# Shaping a nanobody against a HigA antidote protein

The target is a HigA family addiction module antidote protein from Bacteroidales, or possibly one domain of it.

Target sequence: MNELTAYIPTHPGAVIKEELEYRQISQKKFAELVSMPYSMLNEILNGKRPVSAEFALSVEAALGISADLLGRMQTRYNFTLARKDQKTLARLDAIRNICASLL

The binder is a 120-residue nanobody, starting as: QVQLQESGGGSVQAGGSLRLSCVASGSTSPAQQTDWYRQAPGKQRELVAGIIGHAYKRYGDFVKGRFTISRDNAKNTVYLQMDSLKPEDTAVYYCAAEYRLPDGGIATYWGHGTQVTVSS

Predicted structure:
């Protein structure tokens, strides 16, 4: 099959990245503003590292994007990827089998 | 209290274009997220397009490429430009906007909808 084109959920870092580009704020300058190493910020903005609550609050303070919105997006992203991961699915099946035998 | 009003709907022939507007009133801050949904009779409501902040845009799979969401910050208005319309796009189109409230809560407001009808 061709594979289904998997729906890839939006990582909240993409929202932040596009907002910075819109405002013409470099990632390097934004890393300084929020007291974060540039490499860590870059990873967040490219979806390689999660948006933490503390960072989401810093983004809200700096750019006005709701920290709650960013947190909900991160949670949806995490679960969507985990539910598609075959190793996770196999582990969940094993857990269900073990727990069923405990009834 | 925020109120959303859609406009710009109507009837067009297949291949035509329409521009929907969603004007918000009653808020001193911009919406954190504004989305367009549509619902045809007998079908589930589905996301058409959304905008988060000033720049991040998303589209339902079926409309990518034909529709464009945008916002005019000065007018507190979000637009949906719909091109290359098909009869299957016939539906009531709603805007929905999410706001952070002063107490830290989140509220979503919906407009009343605008009808779009595309004839073959």
């Amino acid at each position: 099959m061709n594979e289904l084109t998997a729906y890839i959920p939006t990582h909240p870092g993409a929202v932040i990245k596009e907002e910075l580009e819109y405002r013409q704020i470099s990632q390097k300058k934004f890393a300084e503003l929020v007291s974060m190493p540039y490499s860590m910020l870059n990873e967040i903005l490219n979806g390689k590292r999660p948006v933490s609550a503390e960072f989401a609050l810093s983004v809200e303070a700096a750019l006005g994007i709701s920290a709650d919105l960013l947190g909900r997006m991160q949670t949806r992203y995490n679960f969507t990827l985990a539910r598609k991961d075959q190793k996770t699915l196999a582990r969940l099946d094993a857990i269900r089998n073990i727990c069923a035998s405990l009834l | 209290q925020v109120q959303l009003q859609e406009s710009g709907g109507g009837s067009v022939q297949a291949g035509g274009s329409l521009r929907l507007s969603c004007v918000a009133s009653g808020s001193t801050s911009p919406a954190q997220q504004t989305d367009w949904y549509r619902q045809a009779p007998g079908k589930q409501r589905e996301l058409v397009a959304g905008i988060i902040g000033h720049a991040y845009k998303r589209y339902g799979d079926f409309v990518k490429g034909r529709f464009t969401i945008s916002r005019d910050n000065a007018k507190n208005t979000v637009y949906l430009q719909m091109d290359s319309l098909k009869p299957e796009d016939t539906a009531v189109y709603y805007c929905a906007a999410e706001y952070r409230l002063p107490d830290g809560g989140i509220a979503t407001y919906w407009g009343h909808g605008t009808q779009v009808t595309v004839s073959s």

The site has two sides. One includes target loop residues Y7 and T10 and a helical stretch from A14 to R23. The other runs from target E60 through the G64–S66 loop to a helical stretch from D68 to R76.

Every structure and outcome here is computed, with no binding measured in the lab. Numbering is sequential along each chain and follows no antibody scheme. Each step modifies the best design so far, called the incumbent, and substitutions always refer to the binder.

## 1. G53→A/G105→S

Problem: Is G53→A/G105→S deleterious to binding?

Solution: No, it is predicted to be advantageous and becomes the incumbent. In CDR2, G53 only grazes target E19, whereas A53 rests against target I65. Binder Q32 gains a hydrogen bond to the backbone of target G64, while binder Q33 leaves target L69. Position 105 in CDR3 makes no lasting contact either way, so alanine's methyl group is the likelier contributor, though neither substitution is tested alone.

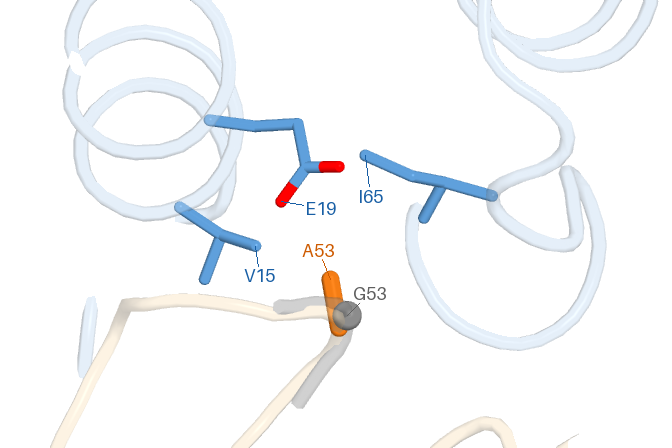
G53→A, with the old residue in gray, the new in orange, and target V15, E19 and I65 in blue. Only one of the repeated predictions is pictured each time, with dashes for its possible hydrogen bonds; a bond that most other predictions lack is treated as absent in the text.

## 2. Y56→E/R58→Y

Problem: How does Y56→E/R58→Y affect the thermodynamic favourability of binding?

Solution: Predicted favourability falls sharply, and the incumbent stays. Binder Y56 lies against target T10, A14, V15 and E18 and hydrogen-bonds to T10, while binder R58 has no stable partner. The variant cannot be placed reliably. Trading an aromatic ring for a negative charge beside target E18 is a plausible cause.

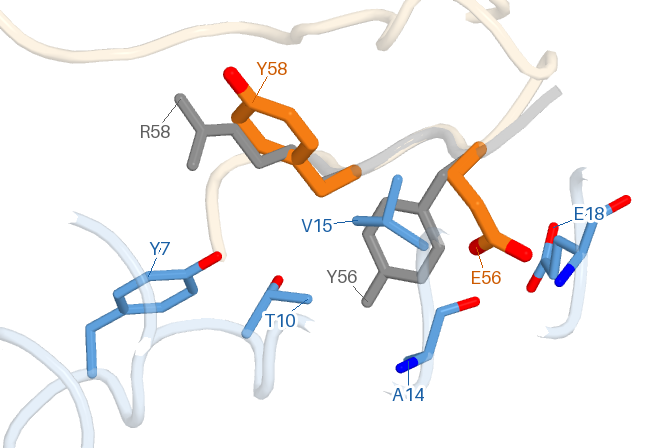
Y56→E/R58→Y overlaid on the earlier pose, near target Y7, T10, A14, V15 and E18.

## 3. Q32→I/I52→T

Problem: Should Q32→I/I52→T be considered a gain-of-binding variant?

Solution: No, it loses heavily in predicted binding and is dropped. In the incumbent, Q32 of CDR1 hydrogen-bonds to the target backbone at G64 and S66, and I52 of CDR2 contacts target V15 and M73. No convincing complex emerges for the variant. Isoleucine cannot supply those hydrogen bonds and threonine offers less hydrophobic surface, so either could be responsible.

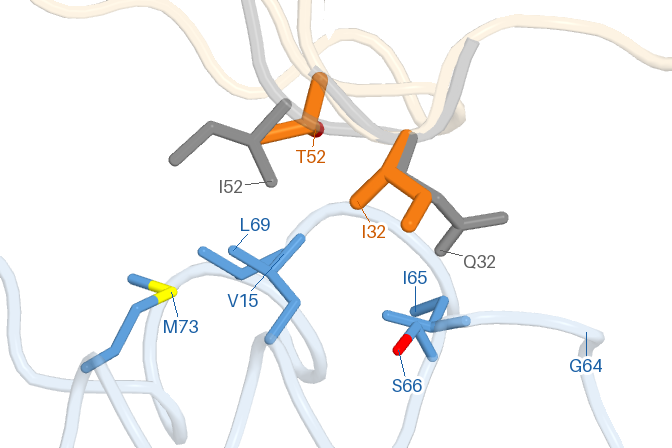
Q32→I/I52→T overlaid on the earlier pose, near target V15, G64, S66 and M73.

## 4. Y56→W/Y59→F

Problem: Is binding preserved in the Y56→W/Y59→F variant?

Solution: No, predicted binding is reduced, so the incumbent stands. Tryptophan covers the same four target residues as tyrosine but lacks the hydrogen bond to T10. Binder Q32 exchanges its two bonds to the target backbone for one to the S66 side chain, and binder A53 leaves target I65. Position 59 stays out of contact, suggesting that the larger ring disturbs the fit.

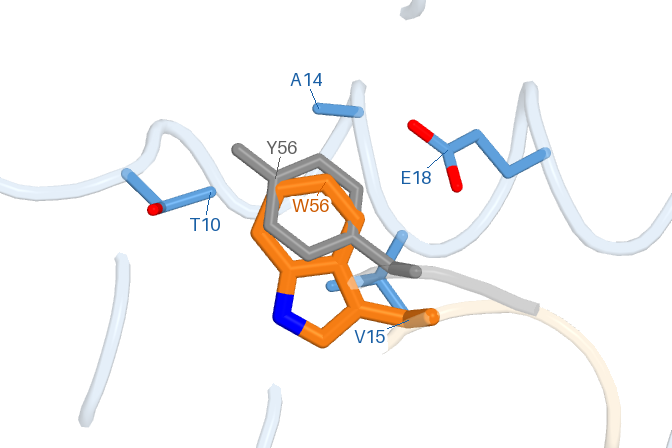
Y56→W beside target T10, A14, V15 and E18.

## 5. H54→S

Problem: How would H54→S change the interaction with the target?

Solution: Little change is predicted, and the incumbent keeps H54. Like histidine, serine hydrogen-bonds to target E19 through both backbone and side chain, and touches target Y22. Some packing against target E18 and E19 disappears, as does binder Y56's bond to target T10. The ring seems dispensable when the bonds to E19 survive.

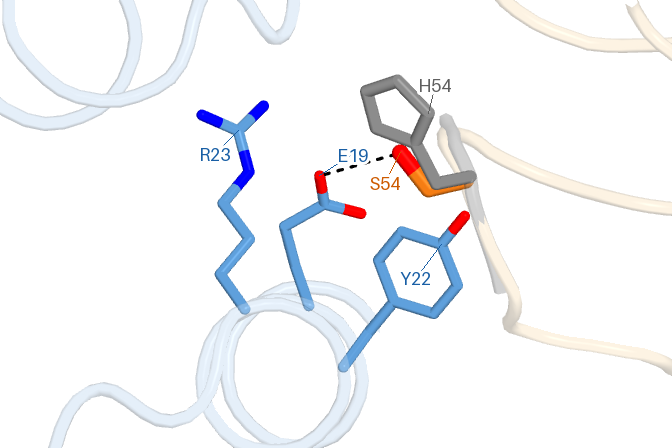
H54→S with target E19, Y22 and R23.

## 6. A55→K

Problem: Would one expect A55→K to bind less well than the incumbent?

Solution: Yes, much weaker binding is expected, and alanine stays. Binder A55 nestles against target E18 and Y22, but lysine retains only Y22. Despite the nearby glutamates, no salt bridge appears. A long, charged side chain probably fits this spot poorly.

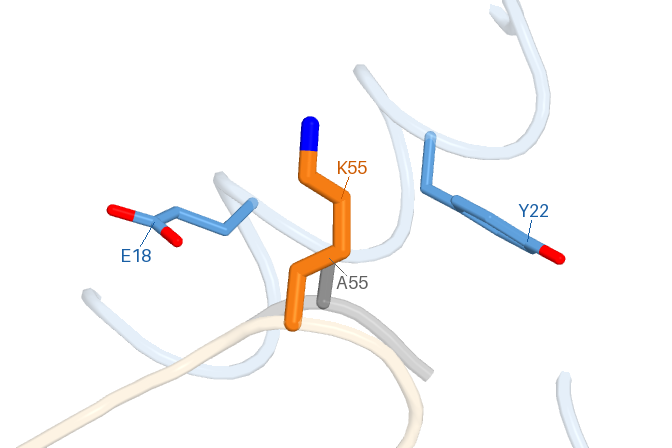
A55→K beside target E18 and Y22.

## 7. Q32→M

Problem: Does Q32→M harm binding?

Solution: Yes, it is predicted to be deleterious and is rejected. Methionine touches target E60 and S66 but has no amide to donate hydrogen bonds to the target backbone. The nanobody shifts, losing contacts with target I65 and M73 and the salt bridge between binder E98 and target R72. Glutamine appears to help hold the binder in register.

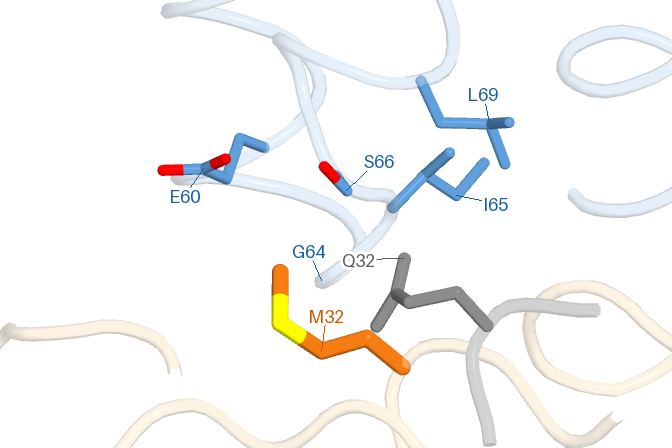
Q32→M among target E60, G64, I65, S66 and L69.

## 8. Q32→S

Problem: What does Q32→S do to the favourability of binding?

Solution: Computed favourability drops steeply, so glutamine remains. Serine only brushes target G64 and S66, making neither backbone bond. Binder Q33 and I52 pick up target L69, while I52 loses target M73. Polarity alone seems insufficient: the side chain probably needs glutamine's reach as well.

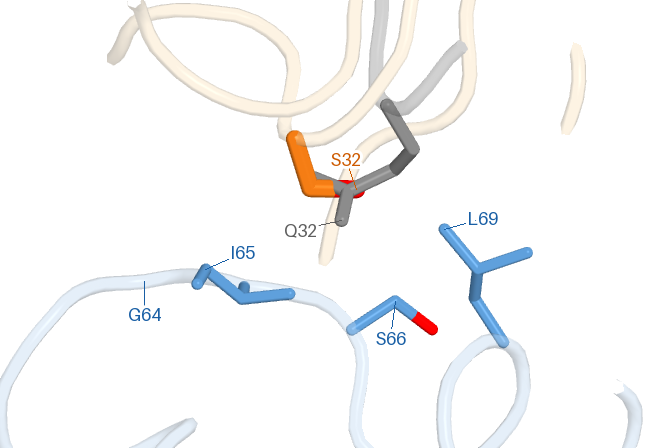
Q32→S near target G64, I65, S66 and L69.

## 9. R100→M

Problem: Does R100→M count as a gain-of-binding variant?

Solution: Yes, it gains predicted binding and becomes the incumbent. In CDR3, arginine's salt bridge to target E60 gives way to methionine packing against target E60 and S66. Binder Q32 also gains contact with target I65. Charged groups pay a price for shedding water, which may explain why a flexible, neutral side chain does better here.

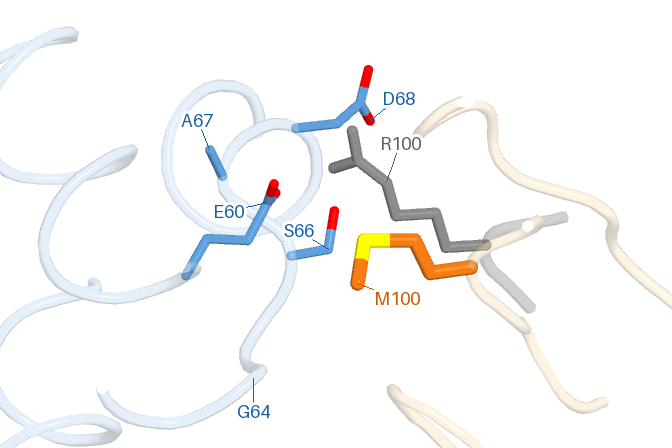
R100→M beside target E60, G64, S66, A67 and D68.

## 10. I52→K/E98→L

Problem: Does the I52→K/E98→L variant preserve binding?

Solution: No, predicted binding is greatly reduced, and the pair is discarded. The incumbent sets I52 against target V15 and M73 and pairs E98 with target R72. The variant finds no dependable binding position. A lysine charge on a hydrophobic patch looks costly, but this step cannot separate that from removing the salt bridge.

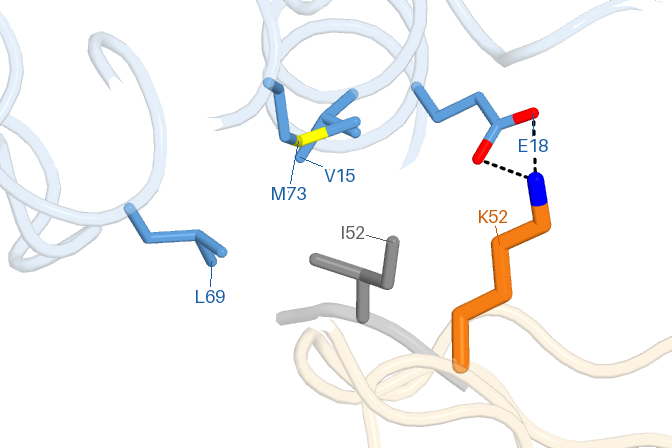
I52→K with target V15, E18, L69 and M73.

## 11. M100→F

Problem: How would M100→F alter the interaction?

Solution: It is predicted to weaken it, so methionine stays. Phenylalanine keeps the contact with target E60 but loses target S66, and binder E98 ends up near the similarly charged target D68. A rigid ring may follow this surface less well than methionine's flexible chain.

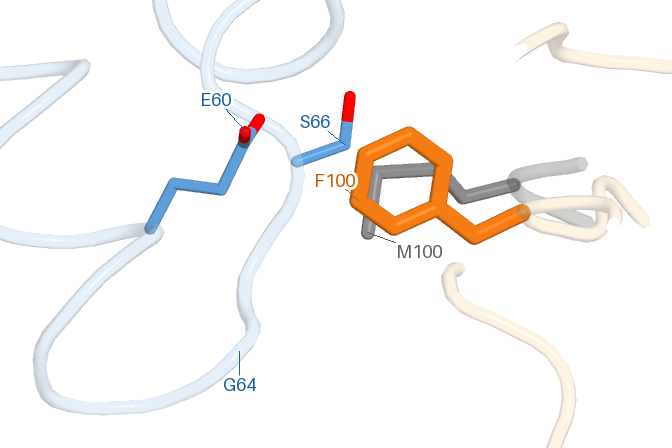
M100→F near target E60, G64 and S66.

## 12. E98→V/G104→R

Problem: Would one anticipate weaker binding from E98→V/G104→R?

Solution: No, better binding is predicted, and both substitutions enter the incumbent. Valine gives up the salt bridge to target R72 and finds no lasting partner, while arginine only skims target E60, S66 and D68. The new packing comes from binder I106, which settles against target L69 and R72. The benefit may therefore be indirect, through a rearranged CDR3, and cannot be assigned to either substitution alone.

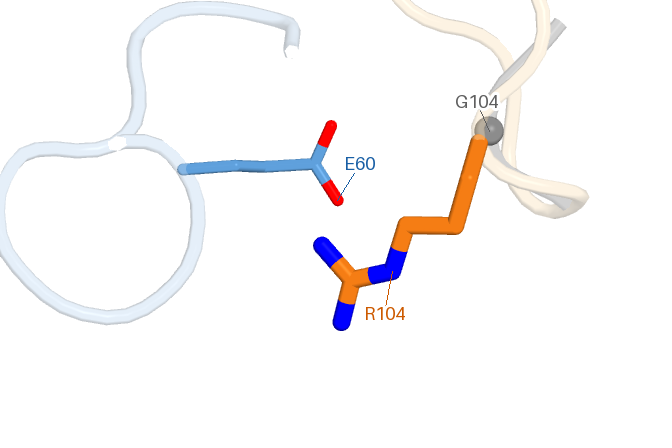
G104→R beside target E60.

## 13. Y56→A/R104→T

Problem: Is Y56→A/R104→T deleterious to binding?

Solution: Yes, modelled binding suffers, and the incumbent holds. Binder Y56, by now without its hydrogen bond, still covers target T10, A14, V15 and E18; alanine reaches only the last two. Threonine at 104 makes the same glancing contacts as arginine, so lost ring packing is the likelier explanation.

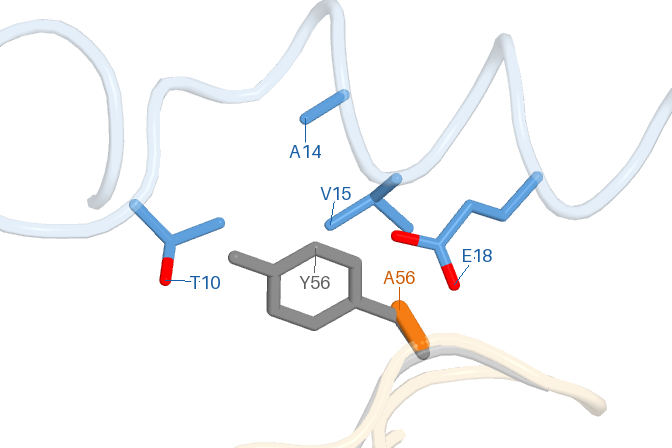
Y56→A with target T10, A14, V15 and E18.

## 14. R58→K/S105→N

Problem: How is the favourability of binding affected by R58→K/S105→N?

Solution: It is essentially unaffected in the prediction, and the pair is not adopted. Binder R58 now hydrogen-bonds to target Y7 but sits near the positive target R76. Lysine sheds both interactions and only grazes target T10, so loss and relief may cancel. Binder framework residue L47 also leaves target Y7, while either residue at 105 just brushes target D68.

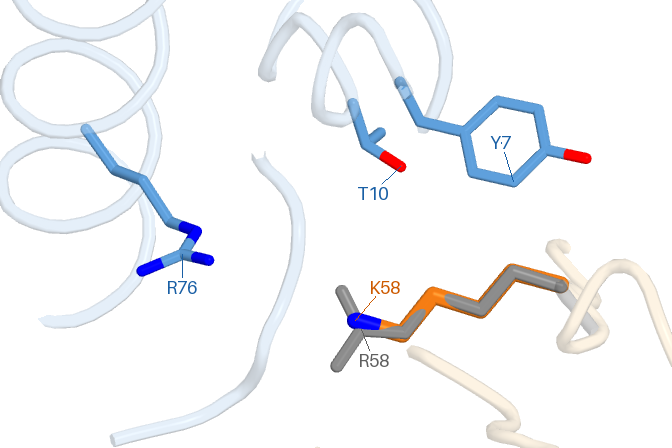
R58→K near target Y7, T10 and R76.

## 15. Y56→F/I106→G

Problem: Is Y56→F/I106→G a gain-of-binding variant?

Solution: No, it loses predicted binding and is set aside. Phenylalanine retains tyrosine's four packing partners. Glycine, however, replaces isoleucine's packing against target D68, L69 and R72 with a backbone hydrogen bond to D68. Binder R58 also loses its bond to target Y7. The missing isoleucine side chain is the main suspect, though it is not tested alone.

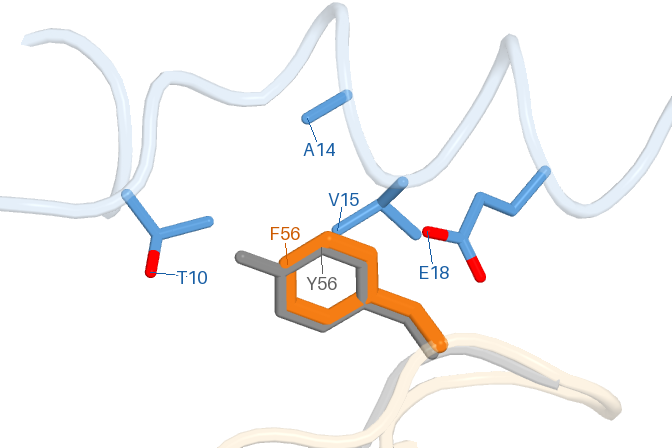
Y56→F beside target T10, A14, V15 and E18.

## 16. Q32→S/R104→N

Problem: Is binding preserved with Q32→S/R104→N?

Solution: No, computed binding is far weaker, and the incumbent stays. Serine again forfeits the backbone bonds to target G64 and S66, along with close packing on that loop. Asparagine only grazes target D68, and binder I106 loses target L69. The result echoes step 8, where Q32→S alone causes a large loss.

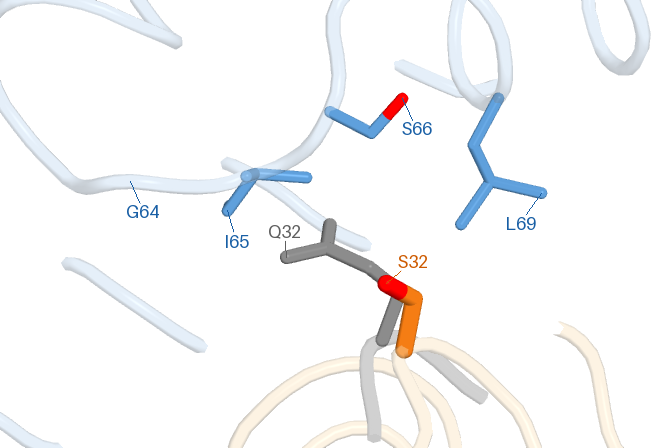
Q32→S with target G64, I65, S66 and L69.

## 17. A55→G

Problem: How would A55→G change the interaction?

Solution: It is predicted to weaken it severely, so alanine is retained. Alanine contacts target E18 and Y22, whereas the glycine variant yields no trustworthy arrangement to inspect. Removing the methyl group may both cost packing and loosen CDR2.

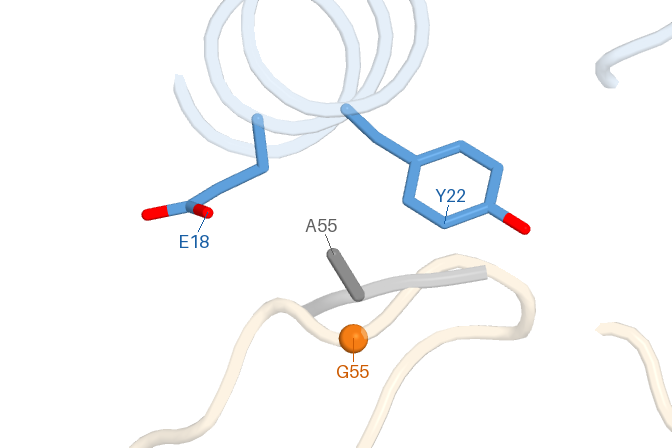
A55→G near target E18 and Y22.

## 18. A55→V

Problem: Would one expect A55→V to bind less well than the incumbent?

Solution: No, comparable binding is expected, and the incumbent is unchanged. Valine meets target E18 and Y22 just as alanine does. Taken with lysine and glycine, this suggests that the position suits a compact, nonpolar side chain.

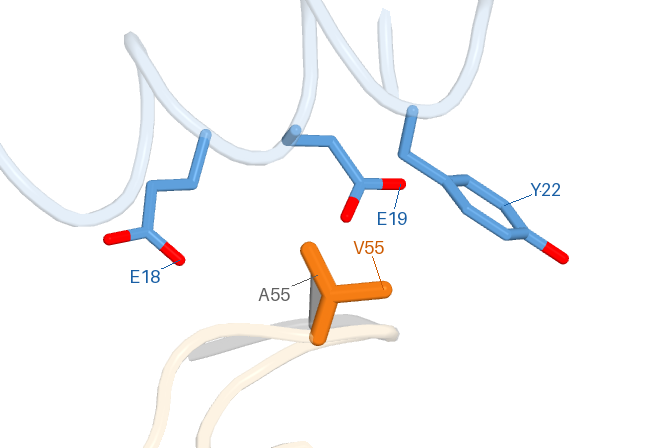
A55→V beside target E18, E19 and Y22.

## What this target wants

The best design carries G53→A/E98→V/R100→M/G104→R/G105→S and is predicted to bind far better than the start, with a confidently modelled interface.

Final sequence: QVQLQESGGGSVQAGGSLRLSCVASGSTSPAQQTDWYRQAPGKQRELVAGIIAHAYKRYGDFVKGRFTISRDNAKNTVYLQMDSLKPEDTAVYYCAAVYMLPDRSIATYWGHGTQVTVSS

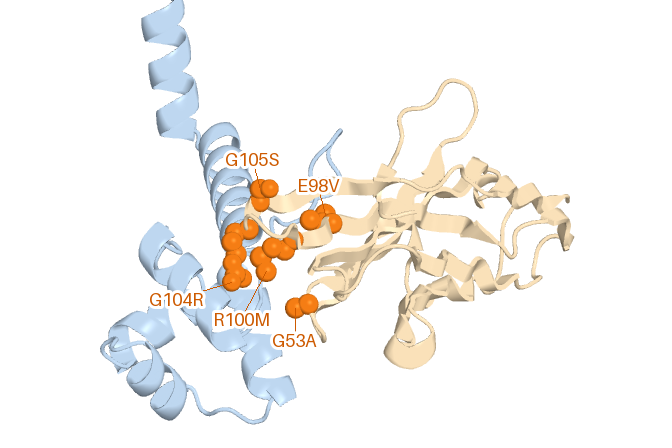
The final complex, with the target in pale blue, the binder in pale orange and side chains that differ from the start as orange spheres.

The predictions favor glutamine at binder position 32, where its amide reaches the target backbone at G64 and S66. In CDR2, they favor hydrophobic I52 against target V15, alanine at 53 against target I65, and a hydrogen-bonding residue at 54, histidine or serine, for target E19. Alanine or valine suits 55, and a tyrosine-sized ring at 56 covers target T10, A14, V15 and E18.

In CDR3, the favored design relies on packing in place of the original salt bridges, with flexible M100 against target S66 and I106 against target D68, L69 and R72.

The clearest things to avoid are losing the amide at binder position 32, glycine or lysine at 55, and phenylalanine at 100. Paired substitutions also argue, less directly, against polar or charged residues at 52, a small, acidic or oversized residue at 56, and stripping the side chain from 106.